Scientist: The target is Si:ch211-161h7.8, from Percomorphaceae: MELAYLPRACVGSLWVLLLPPTVQKHNSSIVTPSQLKSMLSSRNIQLFDVRNPDEYQEGHIPQAVNLPLDVVEESLKLPAEQFQQKFVVKAPGKDDANIVFHCKTGIRSAEALGIARQLGFHRARHLKGGYSAWVEQEGN

The starting minibinder is: MSLSEEERKRFREVLDESFEEEDGYAEVYAREGDKVYGFIIFYDEEEKDYVVVAFAEPYGSYESFEPSPLFEEYLELAAEYAEEKRRER

The two are predicted to dock like this:
């Protein structure tokens, strides 16, 4: 395991492939509520709320698309046209840097992030503290 | 293949560095062959406890992931780290 491999990686984690140790620090997978506010303001975000539909219907972050956790894997595997027909937004690209998952406090969105990363969405991130932290920030 | 003491120490050092950058949140990645294993550890305010999420990149499906012995060793280290942080809190 000294030197696993040095391909021109299609995963997009080039900094991971260039580091000599087998254990490495990665770019942060987290988005704070303040960072999210900036992304929303510039409309440079693909925001997926992985809470159940009832939670989403009671209140959600602007621009968020409801993608319940139990359908994240099957939905992200859909061809782009089918994804757009189902969710009425463009399907995320695997190299997109503006994919953010969120839930109520962070657990479900961390699971969604893991699913997305395994499917090749290597730059996907999730919202620290979820909808709860967002609401607290916006109430100040 | 078992993790050496140096590899165990490095894993923890990366988690400590990550945790210093963002309170209550840490992430670390470890390579085996063409796979990269990711481990995310964070404090969840609703559960009042630390959560560990683990995954592999690249992989064709979340449901078809087959953990290697090395992945399992890293997962144990991540869980130990989470327990230690829980006790410190």
């Amino acid at each position: 395991m000294e030197l696993a491999y040095l391909p021109r990686a299609c995963v997009g984690s080039l900094w991971v492939l260039l580091l000599p140790p087998t254990v490495q620090k990665h770019n942060s997978s987290i988005v704070t509520p303040s960072q999210l506010k900036s992304m929303l303001s510039s409309r440079n975000i693909q925001l997926f709320d992985v809470r159940n539909p009832d939670e989403y219907q009671e209140g959600h972050i602007p621009q968020a698309v409801n993608l319940p956790l139990d359908v994240v894997e099957e939905s992200l595997k859909l061809p782009a046209e089918q994804f757009q027909q189902k969710f009425v937004v463009k399907a995320p690209g695997k190299d997109d840097a503006n994919i953010v998952f969120h839930c109520k406090t962070g657990i479900r969105s961390a699971e969604a992030l893991g699913i997305a990363r395994q499917l090749g969405f290597h730059r996907a991130r999730h919202l620290k503290g979820g909808y709860s932290a967002w609401v607290e920030q916006e109430g100040n | 293949m078992s993790l050496s003491e140096e590899e165990r120490k490095r894993f923890r050092e990366v988690l400590d560095e990550s945790f210093e950058e963002e309170d209550g949140y840490a992430e670390v990645y470890a390579r085996e062959g063409d796979k990269v294993y990711g481990f995310i550890i964070f404090y969840d305010e609703e559960e009042k406890d630390y959560v560990v999420v683990a995954f592999a990149e690249p992989y064709g499906s979340y449901e078809s992931f087959e953990p290697s012995p090395l992945f399992e060793e890293y997962l144990e280290l991540a869980a130990e780290y989470a327990e230690e942080k829980r006790r410190e809190r």

Colleague: All the complexes here are modelled, and the binding outcomes are predicted from them rather than measured.

Scientist: In the binder's strands, R31 touches target A4 and pairs backbones with target T22, while E57 salt-bridges target R117. Is R31Q+E57I predicted to be a better binder than the start?

Colleague: No, a poorer one, so the start remains the running best. Q31 keeps the backbone bond but loses target A4, and I57 only grazes target R117. Either loss could contribute.

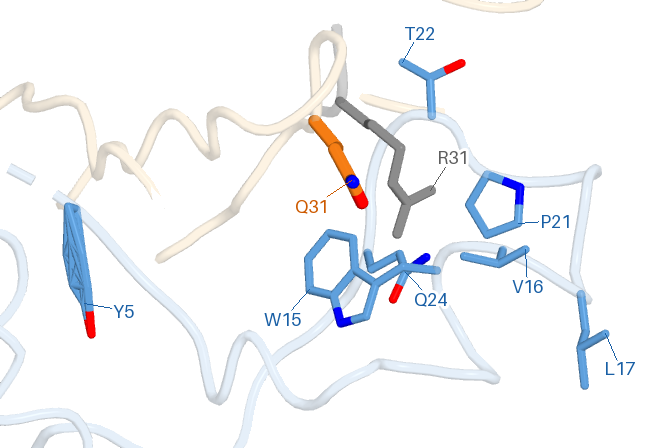
R31Q near target P21, T22 and Q24, with the old side chain gray, the new one orange and target residues blue. Dashes in these pictures mark polar contacts in a single prediction; the discussion ignores those that don't recur across predictions.

Scientist: Helix residue E22 touches target I30 and salt-bridges target K128; strand residue P58 grazes target Q118. Is E22N+P58S predicted to bind more strongly?

Colleague: Yes, and it becomes the running best. N22 keeps target I30 and makes a backbone hydrogen bond to target K128, while S58 has no steady contact. The binder shifts, its D23 taking over the salt bridge and its Y59 reaching target H122, which may explain the gain.

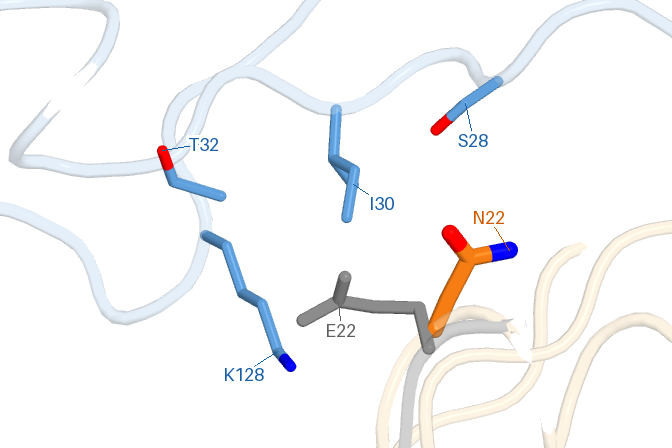
E22N beside target S28, I30 and K128.

Scientist: Binder R31 pairs with target T22, and loop residue Y59 touches target H122. Does R31M+Y59L reduce predicted affinity?

Colleague: Yes, it seems to decrease. M31 keeps the pairing and adds packing, but L59 loses contact. Binder D23 also loses both bonds to target K128, a plausible cost.

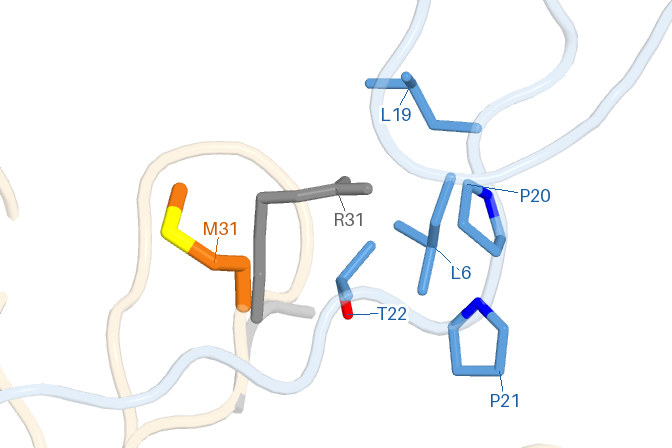
R31M near target P21 and T22.

Scientist: Loop residue Y25 lies against target I30 and H126, hydrogen-bonding the latter, and binder E57 bridges to target R117. Is Y25R+E57W a better binder in the models?

Colleague: No, far poorer, with no reliable placement on the target. Losing the aromatic ring, bringing positive charge near target K128, or adding tryptophan's bulk could each be responsible.

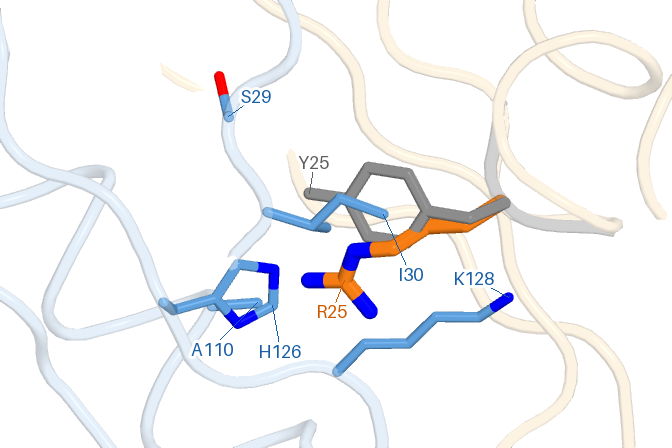
Y25R, laid onto the earlier pose, near target I30, H126 and K128.

Scientist: Strand residue E27 touches target S28 and hydrogen-bonds both the backbone and side chain of target S29. Binder E57 still bridges to target R117. Is E27H+E57D expected to bind more strongly?

Colleague: No, more weakly. D57 preserves the bridge, but H27 loses target S28 and the bond to the target S29 backbone. A carboxylate probably serves both hydrogen bonds better than histidine can.

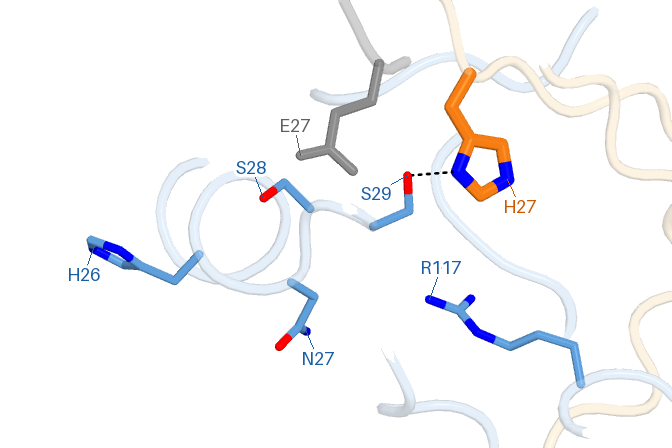
E27H beside target S28 and S29.

Scientist: Does Y25M+E27Q, changing the binder residues that hold target I30, H126 and S29, reduce predicted affinity?

Colleague: Yes, sharply, and the binding position becomes uncertain. Methionine lacks tyrosine's ring and hydroxyl, and glutamine lacks glutamate's charge. Both Y25 mutants suggest that tyrosine matters, though neither isolates it.

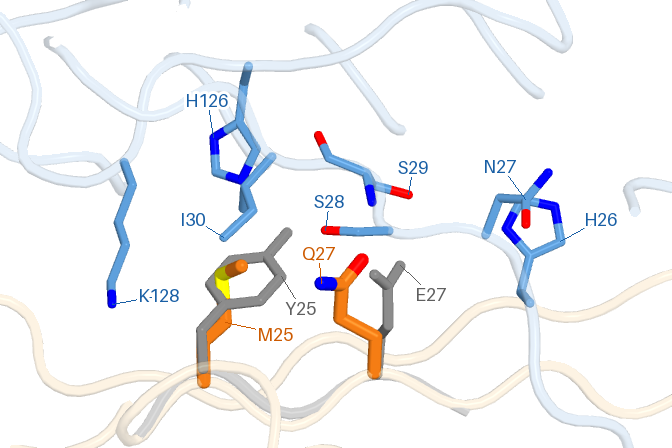
Y25M+E27Q, laid onto the earlier pose, near target S29, I30 and H126.

Scientist: Strand residue F42 covers target G106, I107 and A110, while loop residue E45 has no steady contact. Is F42S+E45H a better predicted binder?

Colleague: No, much poorer. S42 only brushes target I107, and H45 still has no partner. Serine probably leaves this nonpolar patch uncovered, and the shifted binder also loses its salt bridge to target K128.

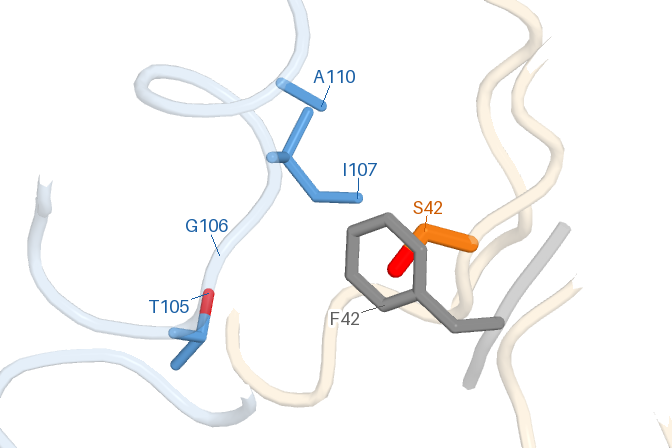
F42S facing target G106, I107 and A110.

Scientist: Loop residue E46 salt-bridges target K104, and strand residue F55 rests on target G114 and R117. Is E46Q+F55V predicted to bind more strongly?

Colleague: No, far more weakly, without a dependable pose. Glutamine cannot form the salt bridge, and valine may be too short to reach the target helix.

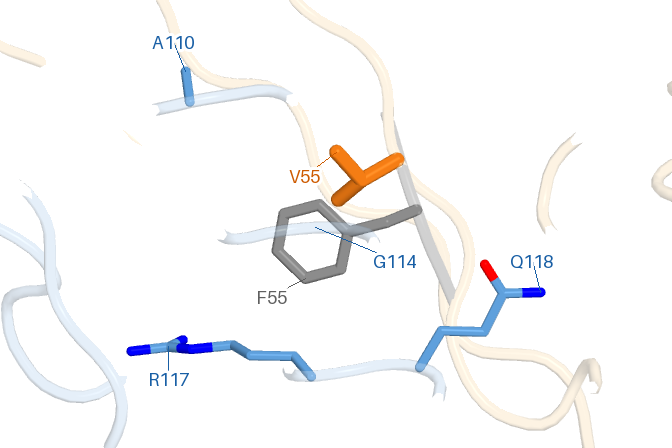
F55V near target G114 and R117.

Scientist: Strand residue A30 grazes target T22 and V23, and binder E57 bridges to target R117. Does A30V+E57I reduce predicted affinity?

Colleague: No, it seems to increase, giving a new running best. V30 still only grazes its neighbours, while I57 packs against target R117, so that bridge is dispensable here. Binder V14 and E17 gain contacts with target V23 and K25, respectively. E57I also appeared in a poorer mutant, so context seems to matter.

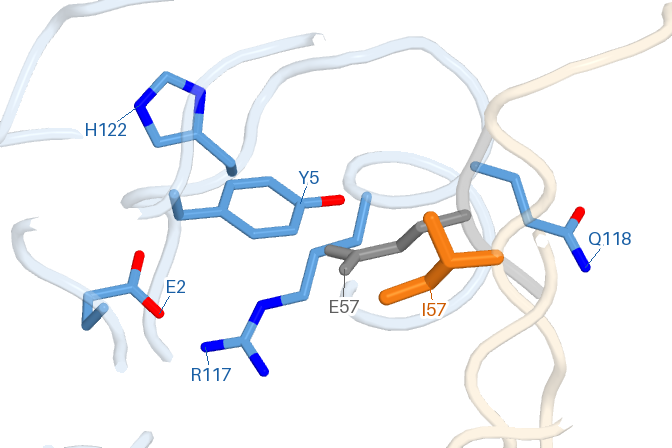
E57I near target R117 and Q118.

Scientist: Binder E46 bridges to target K104, and strand residue A56 skims target Q118. Is E46D+A56I predicted to beat the running best?

Colleague: Yes, and both substitutions carry forward. D46 keeps the bridge and adds target T105, while I56 still only skims target Q118. The shorter acid may fit more snugly, and isoleucine may favor the strand's shape.

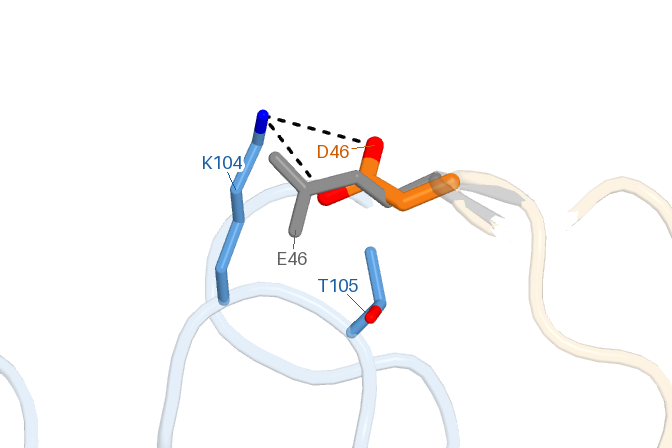
E46D beside target K104 and T105.

Scientist: Helix residue V14 touches target V23 and K25; binder Y59 now has no steady partner. Is V14S+Y59S expected to bind more strongly?

Colleague: No, more weakly. S14 hardly reaches target V23, S59 stays unengaged, and binder Y74 also loses target V23. Polar serine probably weakens that hydrophobic cluster.

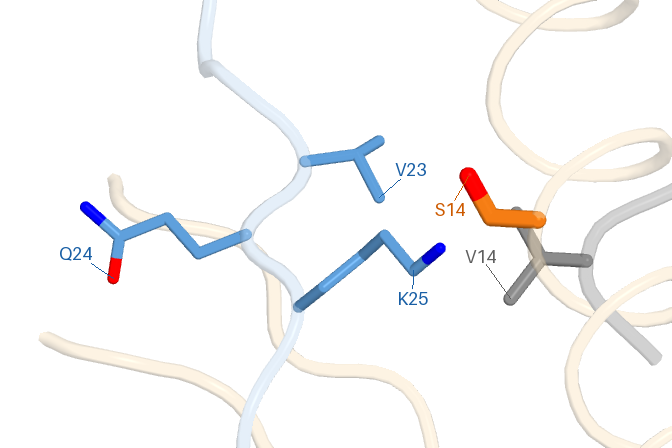
V14S near target V23 and K25.

Scientist: Binder D46 holds target K104 and T105, and the backbone of binder S58 now hydrogen-bonds target Q118. Does reverting both, D46E+S58P, reduce predicted affinity?

Colleague: Yes, it seems to fall. E46 keeps the bridge but loses target T105. P58 touches target Q118 without the hydrogen bond, perhaps because proline has no backbone NH.

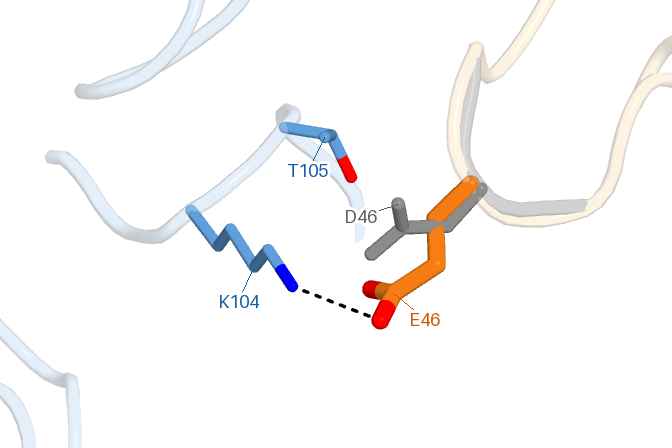
D46E beside target K104 and T105.

Scientist: Binder R31 pairs with target T22, and binder F42 covers target G106 and I107. Is R31G+F42Q a better binder in the models?

Colleague: No, a poorer one. G31 keeps the pairing, while Q42 touches target I107 and hydrogen-bonds the target G106 backbone. That bond may not repay the lost ring, and flexible glycine may loosen the strand.

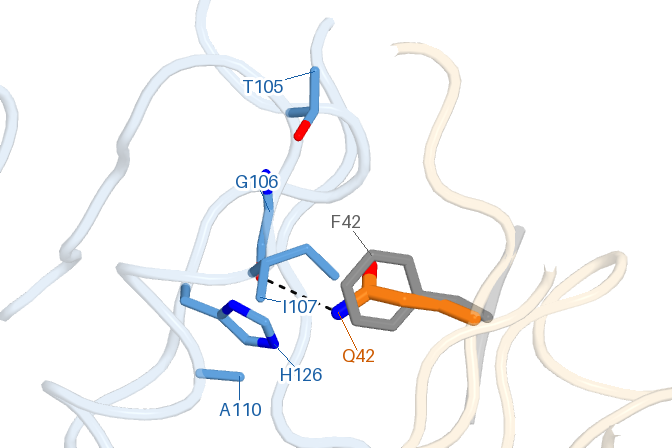
F42Q near target G106 and I107.

Scientist: Strand residue V53 sits against target A110 and E111, and binder S58 bonds to target Q118. Is V53F+S58F predicted to bind more strongly?

Colleague: No, more weakly. Both phenylalanines keep the same partners, so the contacts don't explain the drop.

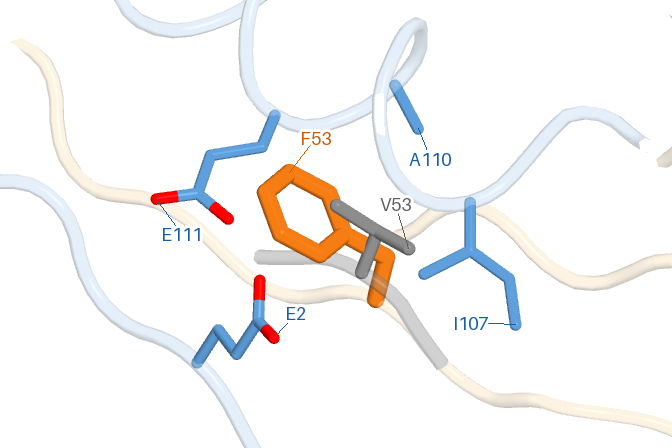
V53F near target A110 and E111.

Scientist: Loop residue D23 makes a salt bridge and a backbone hydrogen bond to target K128; strand residue E32 touches target P21. Does D23H+E32L reduce predicted affinity?

Colleague: Yes, it seems to decrease. H23 keeps only the backbone bond, and L32 loses contact. Target K128 probably prefers an acidic partner, though neighbouring contacts also rearrange.

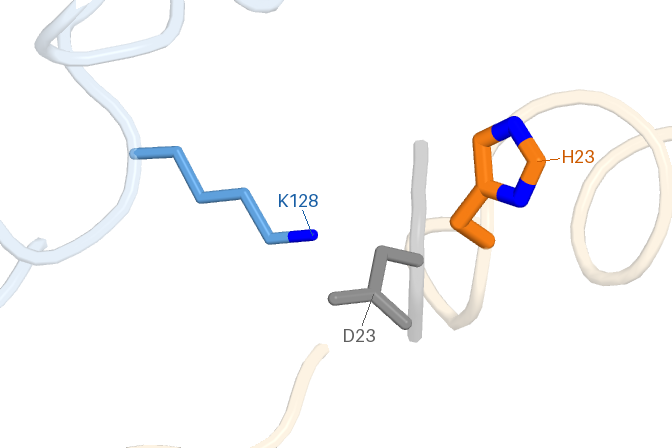
D23H beside target K128.

Scientist: Binder D46 holds target K104 and T105, and its loop neighbour E47 brushes target I107. Is D46V+E47D a better predicted binder?

Colleague: No, far poorer. V46 retains only target T105, and D47 has no steady contact. As with E46Q, removing the charge facing target K104 is a likely cause.

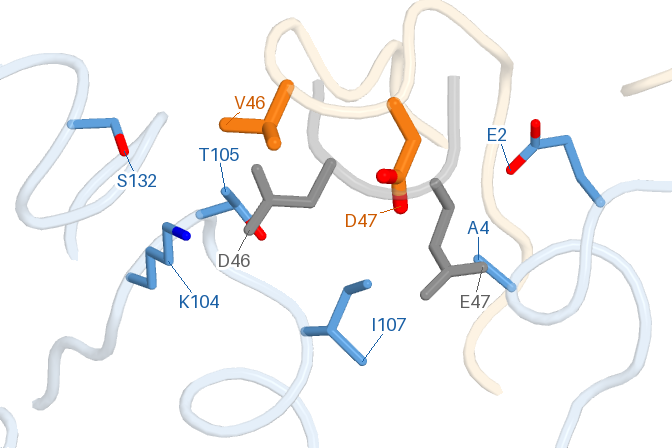
D46V+E47D near target K104, T105 and I107.

Scientist: Binder F55 rests on target G114, and helix residue L70 touches target P21. Is F55M+L70I predicted to bind more strongly?

Colleague: No, it appears comparable, so the running best stays. M55 still reaches target G114, suggesting that a long nonpolar side chain can replace the ring. I70 loses target P21 without an evident net cost.

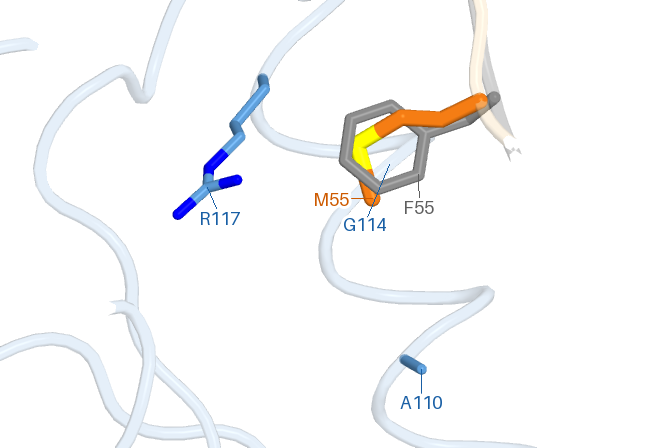
F55M near target G114 and R117.

Scientist: Which design is best overall?

Colleague: The one combining E22N+P58S, A30V+E57I and E46D+A56I, predicted to bind far better than the start, with a confidently modelled interface. Its sequence is: MSLSEEERKRFREVLDESFEENDGYAEVYVREGDKVYGFIIFYDEDEKDYVVVAFIISYGSYESFEPSPLFEEYLELAAEYAEEKRRER

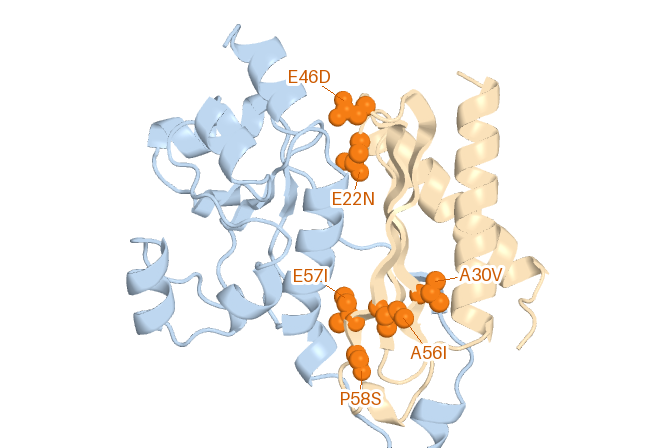
The final complex, with the target pale blue, the binder pale orange and side chains that differ from the start as orange spheres.

Scientist: What does this target want from a binder?

Colleague: Substitutions came in pairs, so individual preferences are inferences. The predictions favor acids at binder positions 23 and 46, facing target K128 and K104, with aspartate apparently preferable at 46. They favor binder Y25 against target I30 and H126, and binder E27 bonding to target S29. Binder Y29 and R31 pair backbones with target Q24 and T22, and every mutant replacing R31 fares worse.

They also favor nonpolar cover: binder V14 on target V23, binder F42 and V53 along target G106 to E111, and phenylalanine or methionine at binder 55 over target G114. Binder 57 can be isoleucine, and serine at 58 allows a backbone bond to target Q118. They argue against neutralizing the acids at 23, 27 or 46, replacing Y25, putting polar side chains at 14 or 42, or adding bulk at 53 and 58 together.